The target is a phage tail protein from Streptobacillus.

Target sequence: MSNYMGWILTNEGRNLLSRAIAHETKINFTKFKIGAGFNNGDDKTLTELIDFKNEFPVNSYTTKNDGIVEFIFVVSNRDESGSSIINEGFKIKEMGIFAQDDTGKEIMYAYNKGEEGDYLPAYNGKNAIDIVQKCIIVVDQQADLNIKIDSSLTYLTVEAFENYKKGIRFATFEEIWQEV

Starting minibinder sequence: GRRLTYFLIEKDVKGLSSEEIVELADEGIDAAESKIKEILKKKGIKNAKVTAYAIYDKDENKLYIFVVIDID

Computed backbone of the complex, before any changes:
Amino acid sequence: MSNYMGWILTNEGRNLLSRAIAHETKINFTKFKIGAGFNNGDDKTLTELIDFKNEFPVNSYTTKNDGIVEFIFVVSNRDESGSSIINEGFKIKEMGIFAQDDTGKEIMYAYNKGEEGDYLPAYNGKNAIDIVQKCIIVVDQQADLNIKIDSSLTYLTVEAFENYKKGIRFATFEEIWQEV
Amino acid sequence: GRRLTYFLIEKDVKGLSSEEIVELADEGIDAAESKIKEILKKKGIKNAKVTAYAIYDKDENKLYIFVVIDID
Repeated sequence: MSNYMGWILTNEGRNLLSRAIAHETKINFTKFKIGAGFNNGDDKTLTELIDFKNEFPVNSYTTKNDGIVEFIFVVSNRDESGSSIINEGFKIKEMGIFAQDDTGKEIMYAYNKGEEGDYLPAYNGKNAIDIVQKCIIVVDQQADLNIKIDSSLTYLTVEAFENYKKGIRFATFEEIWQEV
Repeated sequence: GRRLTYFLIEKDVKGLSSEEIVELADEGIDAAESKIKEILKKKGIKNAKVTAYAIYDKDENKLYIFVVIDID
């Protein structure tokens, strides 16, 4: 099982947060990026992933009065057309959460890394795999936020998946087929 | 057409490596696809596309196998 070292607010993220607390701009969270690199220097100084592989939208989120944003991200090995998004499998050793200010300047808000990383195989036409994960980011409760949501990229949206967990009963295909 | 989605397999993957989970997902996808195609063939249904896929929920340590059936 992979272990990640934890989310680190970058210097650009800290600057954006400070401006959002002062109501000079909103933090517009836009996307999540994955990569196979591993920063050996000071993570706070990063502006981009070391070895970018792909990006994904925010699937869903929850904000809390204590300044916490809980994002749900879905990492897939194929795009919405069913084509592979990578040429070969890799370990996701780094991740970045990205945001824009009100001028549209995009920055890496926070960075996370792990030596082992989750393995994401290349899509070969049959091995469709989604990795669903919650990412917890502390953002001061005084900061103005906006979060761009796109949950359309999987066979089963996170919303549908969570509704499944709440009580959609399991049945064999033959049982369901009889009811259709 | 019609689209049907079925949950077929739920596995606890706590303690498995990422490579082991992917291997299990590949095995589950193949098994689910083969089983559903076999059933459809026995019922004489010829205009169906069967797609199996895996969802790995990291927070719950669960692997799920779903099948989507598209019927003309």

All structures and effects on binding described here are a model's predictions, not laboratory measurements.

## Tyrosine at position 30

Q: What happens with tyrosine in place of Asp30, in the binder's first helix?

A: The mutant is less likely to bind, by the model. Asp30 only grazes the target's Lys126, and the tyrosine finds no lasting partner. Elsewhere, binder Glu10 gains a hydrogen bond to target Tyr164, while binder Thr51 and Phe66 lose their packing against target Tyr155 and Phe161, respectively. Giving up a negative charge near a lysine may be part of the cost. The starting design remains the reference, the best design so far and the one on which the next mutant is built.

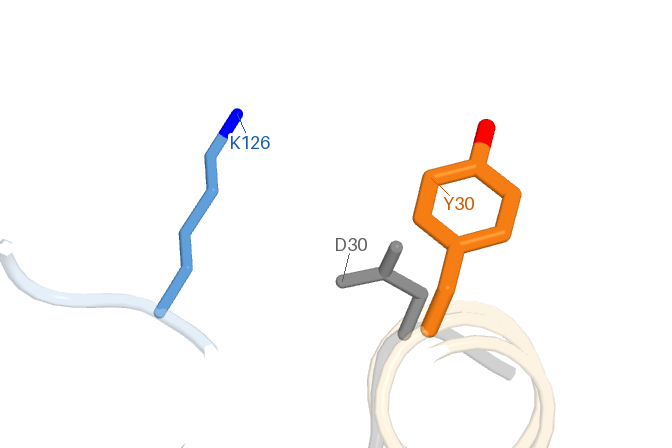
Tyrosine in place of Asp30 near target Lys126, with the old side chain in gray, the new one in orange and the target in blue. In every panel, a dashed line is a polar contact in that particular model; only those that persist from model to model count as bonds in the text.

## Phenylalanine at position 53

Q: How does the binder fare with phenylalanine in place of Tyr53, on its second strand?

A: By the model, it is more likely to bind. The mutation removes only a hydroxyl group. The ring keeps the target's Ala128 and Leu156, leaves Tyr155, and picks up Thr157 and Ala160. These neighbours are mostly nonpolar, so a ring with no polar tip to satisfy probably fits them better. Farther off, binder Ile39 and Ile45 gain contacts with target Trp177 and Val180, and binder Asp57 loses a salt bridge to target Lys165. Phe53 is carried forward in the new reference.

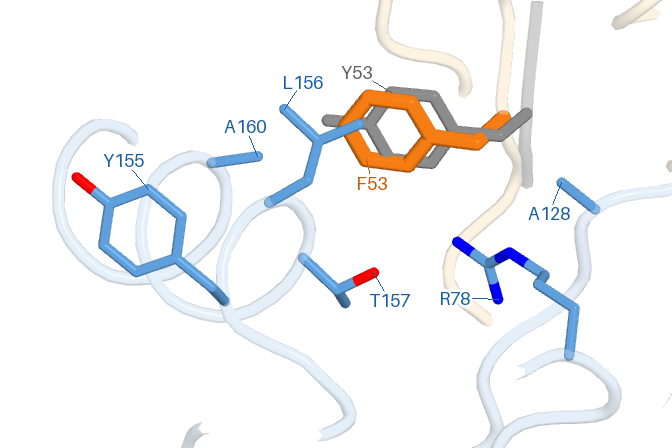
Phenylalanine in place of Tyr53, with target Ala128, Tyr155, Leu156, Thr157 and Ala160.

## Serine at 35 and valine at 39

Q: What comes of two mutations in the binder's first helix, serine in place of Lys35 and valine in place of Ile39?

A: The model finds this mutant about as likely to bind as the reference. Position 35 has no stable contact with either side chain. Ile39 rests against the target's Phe173 and Trp177, and the shorter valine loses both. Gains elsewhere, including packing against target Tyr155, may offset that loss, but the two mutations cannot be judged separately. Neither is kept.

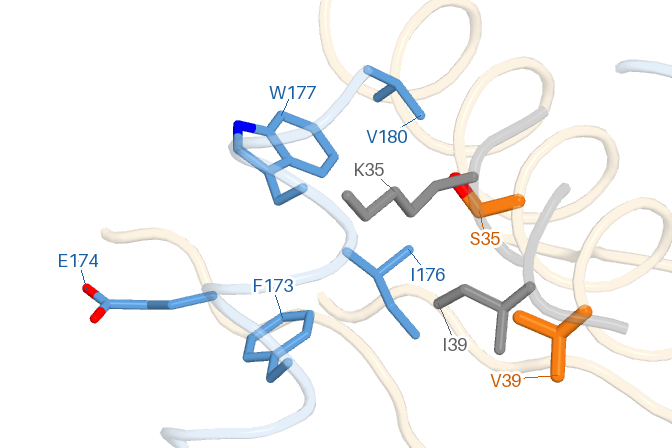
Serine in place of Lys35 and valine in place of Ile39, with target Phe173, Ile176 and Trp177.

## Valine at position 54

Q: What does valine in place of Ala54 do on the binder's second strand?

A: It makes the design less likely to bind, according to the model. Both residues form backbone hydrogen bonds with the target's Ala128 and Asp130, as neighbouring strands do in a sheet. Valine usually suits a strand, but here its extra bulk earns no new packing against the target. The contacts give no clear reason for the decline. Ala54 stays.

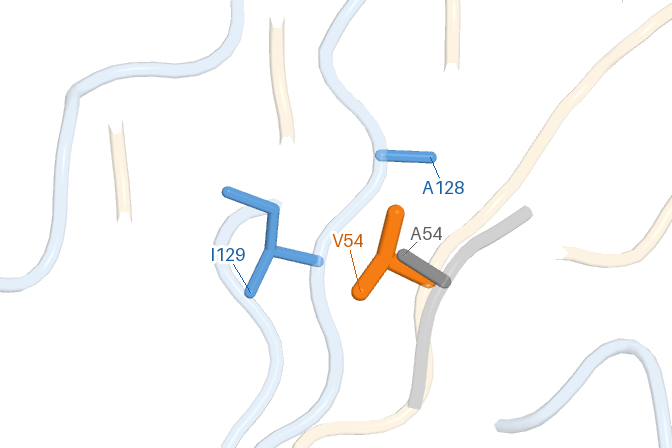
Valine in place of Ala54, beside target Ala128 and Ile129.

## Leucine at position 55

Q: And leucine in place of Ile55, one step along the same strand?

A: The predicted likelihood of binding is about the same. Isoleucine touches the target's Val132 and Thr157, whereas leucine, which is the same size but branches farther out, touches only Val132. The contact with Thr157 therefore seems dispensable here. The reference keeps Ile55.

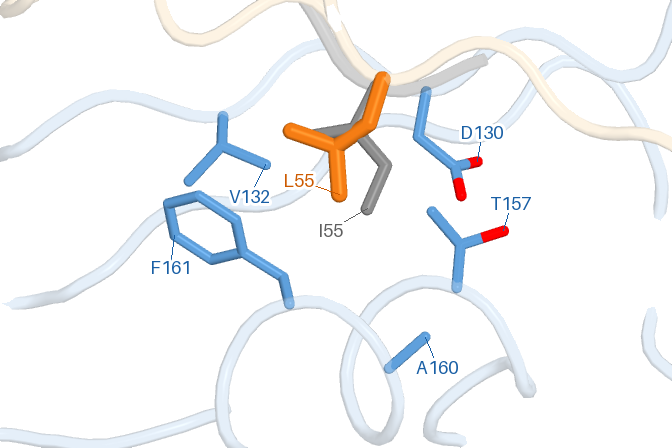
Leucine in place of Ile55, with target Val132, Thr157 and Phe161.

## Tryptophan at position 43

Q: What is the effect of tryptophan in place of Lys43, near the end of the binder's first helix?

A: By the model, binding is about as likely as before. The lysine lies against the target's Trp177, while the tryptophan merely brushes Val180. Other packing shifts both ways, with target Tyr119 and Tyr155 gaining contacts and Leu156, Ala160 and Val180 losing some. A larger side chain does not necessarily make more contact, and Lys43 is retained.

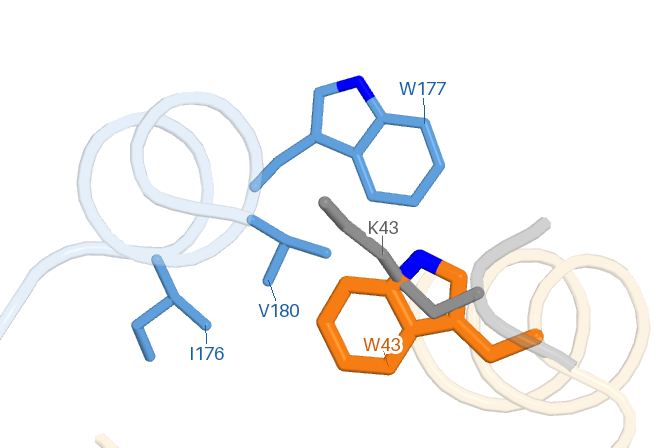
Tryptophan in place of Lys43, near target Ile176, Trp177 and Val180.

## Tryptophan at position 56

Q: What about tryptophan in place of Tyr56, on the binder's second strand?

A: This mutant is more likely to bind, by the model. Like tyrosine, tryptophan makes backbone hydrogen bonds to the target's Asp130 and Val132 and leans on Ile131. It also reaches target Asp118, and the broader cover of its double ring plausibly explains the gain. Meanwhile, binder Glu19 picks up target Tyr119, and binder Phe53 loses target Leu156. The reference now carries Phe53 and Trp56.

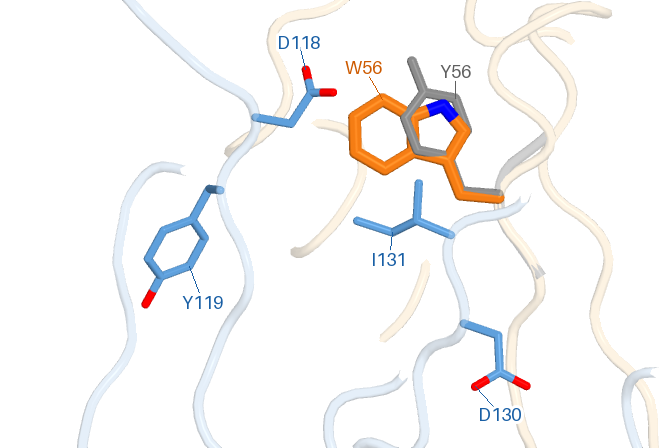
Tryptophan in place of Tyr56, with target Asp118, Tyr119, Asp130 and Ile131.

## Methionine at position 64

Q: How does methionine in place of Tyr64, on the binder's third strand, compare?

A: It is about equally likely to bind in the prediction. Both side chains sit against the target's Phe161 and Tyr164, which suggests that a flexible nonpolar chain can serve this aromatic patch as well as a ring does. Tyr64 remains in the reference.

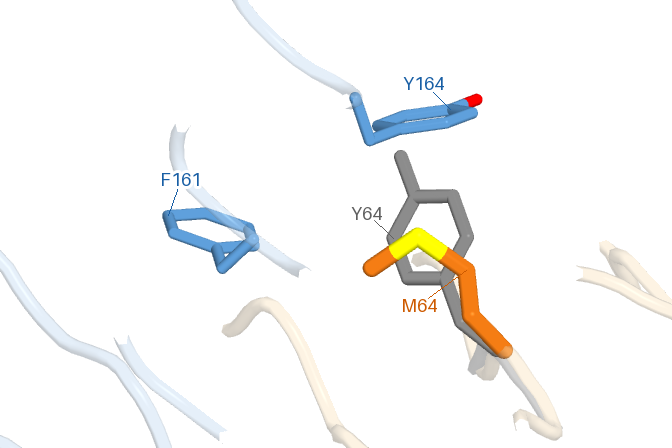
Methionine in place of Tyr64, beside target Phe161 and Tyr164.

## Threonine at position 56

Q: What follows from threonine in place of the binder's Trp56?

A: The model rates the mutant less likely to bind. The backbone hydrogen bonds survive, but the small side chain no longer reaches the target's Asp118 or Ile131. It touches target Met1 instead, as do binder Leu16, Ile21 and Lys58. These contacts with the tip of the target's chain apparently cannot replace the ring's packing, and Trp56 stays.

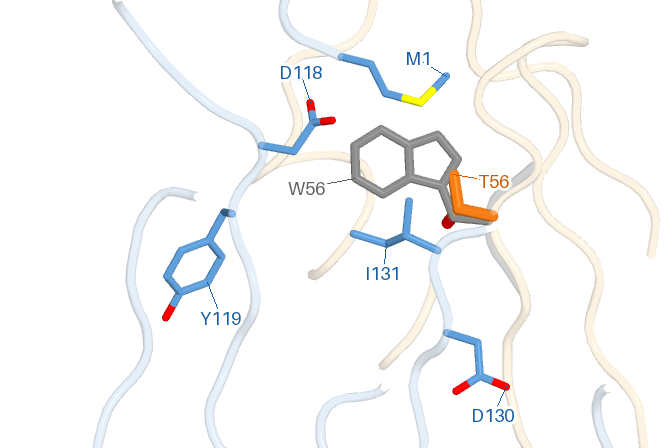
Threonine in place of Trp56, with target Met1, Asp118 and Ile131.

## Leucines at positions 7 and 42

Q: What happens with leucine in place of Phe7, on the binder's first strand, together with leucine in place of Lys42, in its first helix?

A: The double mutant is more likely to bind, by the model. Phe7 lies against the target's Tyr164, whereas Leu7 meets Ile168 and forms a backbone hydrogen bond with Ala171. Lys42 has no consistent partner, but Leu42 settles against target Trp177, a natural match for a nonpolar side chain.

Binder Leu4 and Ile39 also gain packing against target Glu179 and Ile176, and binder Phe53 trades target Thr157 for Leu156. Either leucine could be responsible, or both, since neither is tested alone. Both join the reference.

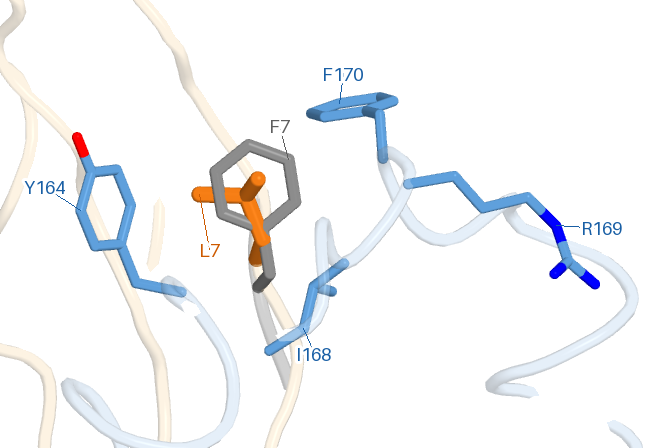
Leucine in place of Phe7, with target Tyr164, Ile168, Arg169 and Phe170.

## Serine at position 57

Q: What does serine in place of Asp57 do at the end of the binder's second strand?

A: It leaves the modelled chance of binding essentially unchanged. Aspartate makes only glancing contact with the target's Val132, and serine just skims Val132 and Phe161. The negative charge appears to contribute little in this design. The reference keeps Asp57.

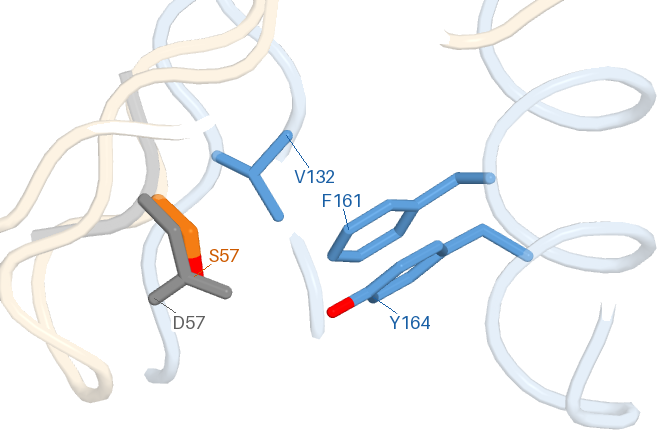
Serine in place of Asp57, near target Val132, Phe161 and Tyr164.

## Lysine at position 57

Q: And with lysine in place of the same Asp57?

A: The mutant is far less likely to bind, by the model. Lysine does pack against the target's Val132 and Phe161. At a distance, though, binder Leu4 loses target Val180, and binder Tyr6 loses both its hydrogen bond and its packing with target Glu179. Since serine is tolerated, removing the acid is probably not the problem. A long, positive side chain may instead shift how the two proteins sit together. Asp57 stays.

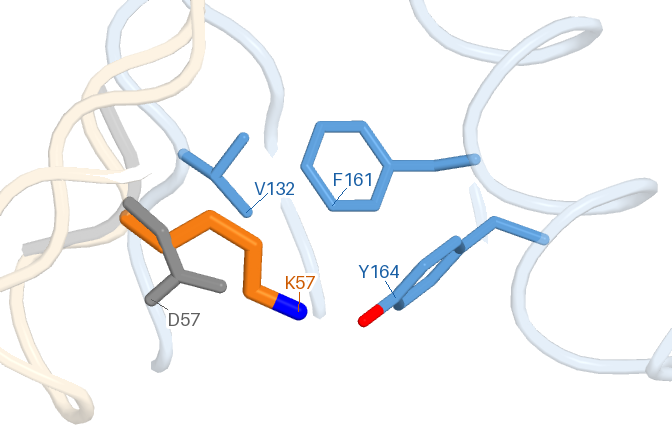
Lysine in place of Asp57, near target Val132, Phe161 and Tyr164.

## Phenylalanine at 9 and asparagine at 56

Q: How does the binder respond to phenylalanine in place of Ile9, on its first strand, plus asparagine in place of Trp56?

A: Binding becomes less likely in the model. Either residue at position 9 makes only faint contact with the target's Phe170. Asn56 keeps the backbone hydrogen bonds and target Ile131 but gives up Asp118, and binder Glu19 loses target Tyr119. Losing tryptophan is a plausible cause, given the threonine result, although Phe9 may contribute. Neither mutation is carried forward.

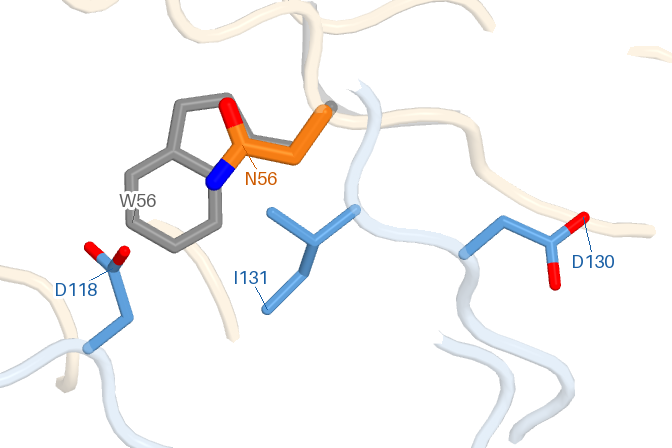
Asparagine in place of Trp56, with target Asp118, Asp130 and Ile131.

## Phenylalanine at position 56

Q: What about phenylalanine in place of the binder's Trp56?

A: By the model, this mutant is less likely to bind. Phenylalanine preserves the backbone pairing and the packing against target Ile131, but falls short of Asp118. Tyrosine, threonine and asparagine also lack that contact, which suggests that tryptophan's reach matters more than simply having an aromatic ring. Trp56 is retained.

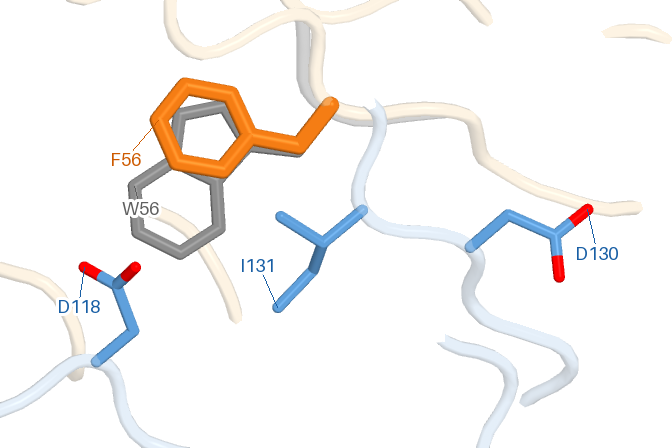
Phenylalanine in place of Trp56, with target Asp118, Asp130 and Ile131.

## Lysine at position 18

Q: What is the result of lysine in place of Ser18, at the start of the binder's first helix?

A: The design is far less likely to bind, by the model. Serine nestles against the target's Asp118 and Tyr119 and hydrogen bonds to the backbone of Tyr119. With lysine, the model cannot settle on a reliable arrangement, so there are no new contacts to interpret. A long, charged chain probably cannot reproduce serine's close fit, even with an acidic target residue nearby. The reference keeps Ser18.

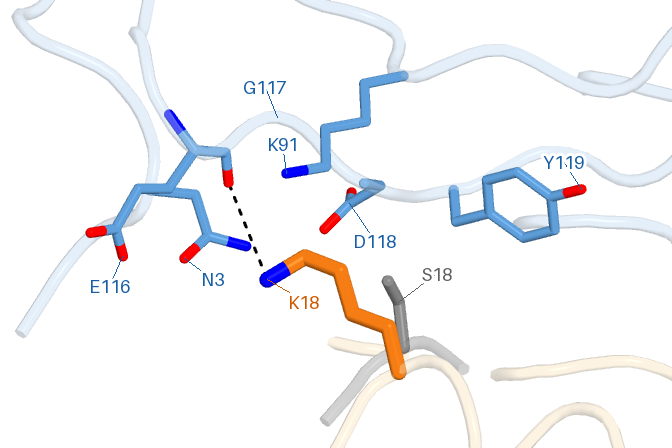
Lysine in place of Ser18, with target Lys91, Glu116, Asp118 and Tyr119.

## Arginine at position 53

Q: What does arginine in place of Phe53 do on the binder's second strand?

A: The model judges the mutant less likely to bind. Arginine keeps the target's Ala128 and forms a salt bridge with Asp130, but it loses Leu156 and brings its positive charge close to target Arg78. Repulsion and lost nonpolar packing seem to outweigh the new ion pair. This agrees with the earlier preference for phenylalanine over the more polar tyrosine. Phe53 stays.

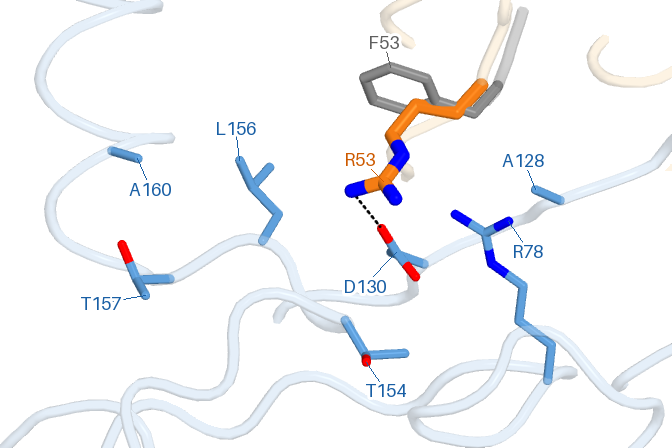
Arginine in place of Phe53, with target Arg78, Ala128, Asp130 and Leu156.

## The best design

The best design overall has leucine in place of Phe7, leucine in place of Lys42, phenylalanine in place of Tyr53 and tryptophan in place of Tyr56. By the model, it is far more likely to bind than the starting design, and its interface is predicted with confidence.

Final sequence: GRRLTYLLIEKDVKGLSSEEIVELADEGIDAAESKIKEILKLKGIKNAKVTAFAIWDKDENKLYIFVVIDID

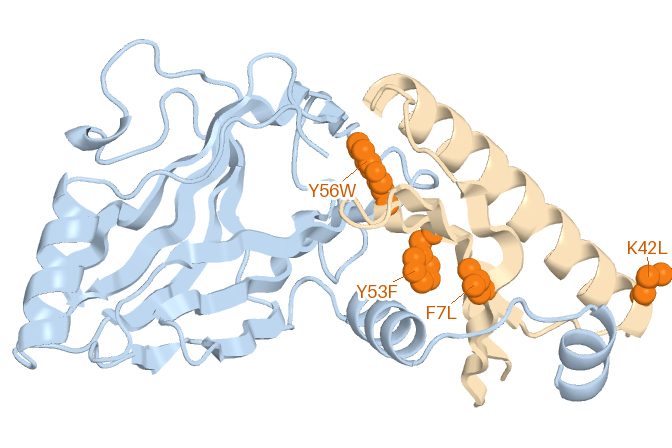
The whole final complex, with the target in pale blue, the binder in pale orange and the side chains that differ from the start as orange spheres.

## What this target wants from a binder

The predictions favor a binder strand paired with the target's backbone from Ala128 to Val132, through binder Ala54, Trp56 and the adjoining Lys58. Along that strand, they favor a nonpolar ring at 53, alanine over valine at 54, and tryptophan at 56 to span target Asp118 and Ile131. Leucine at 55 and serine at 57 are tolerated, as is methionine at 64 on the next strand.

In the binder's first helix, they favor small, polar Ser18 against target Asp118 and Tyr119, and Asp30 near target Lys126, with which it forms a salt bridge in the final design. The target's stretch from Ile168 to Val180 is met largely by nonpolar packing from binder Leu4, Tyr6, Leu7, Ile39 and Leu42, among others. The leucines at 7 and 42 are supported only as a pair.

The predictions argue most strongly against lysine at binder positions 18 and 57. They also disfavor arginine at 53, tyrosine at 30 and the smaller side chains tried at 56.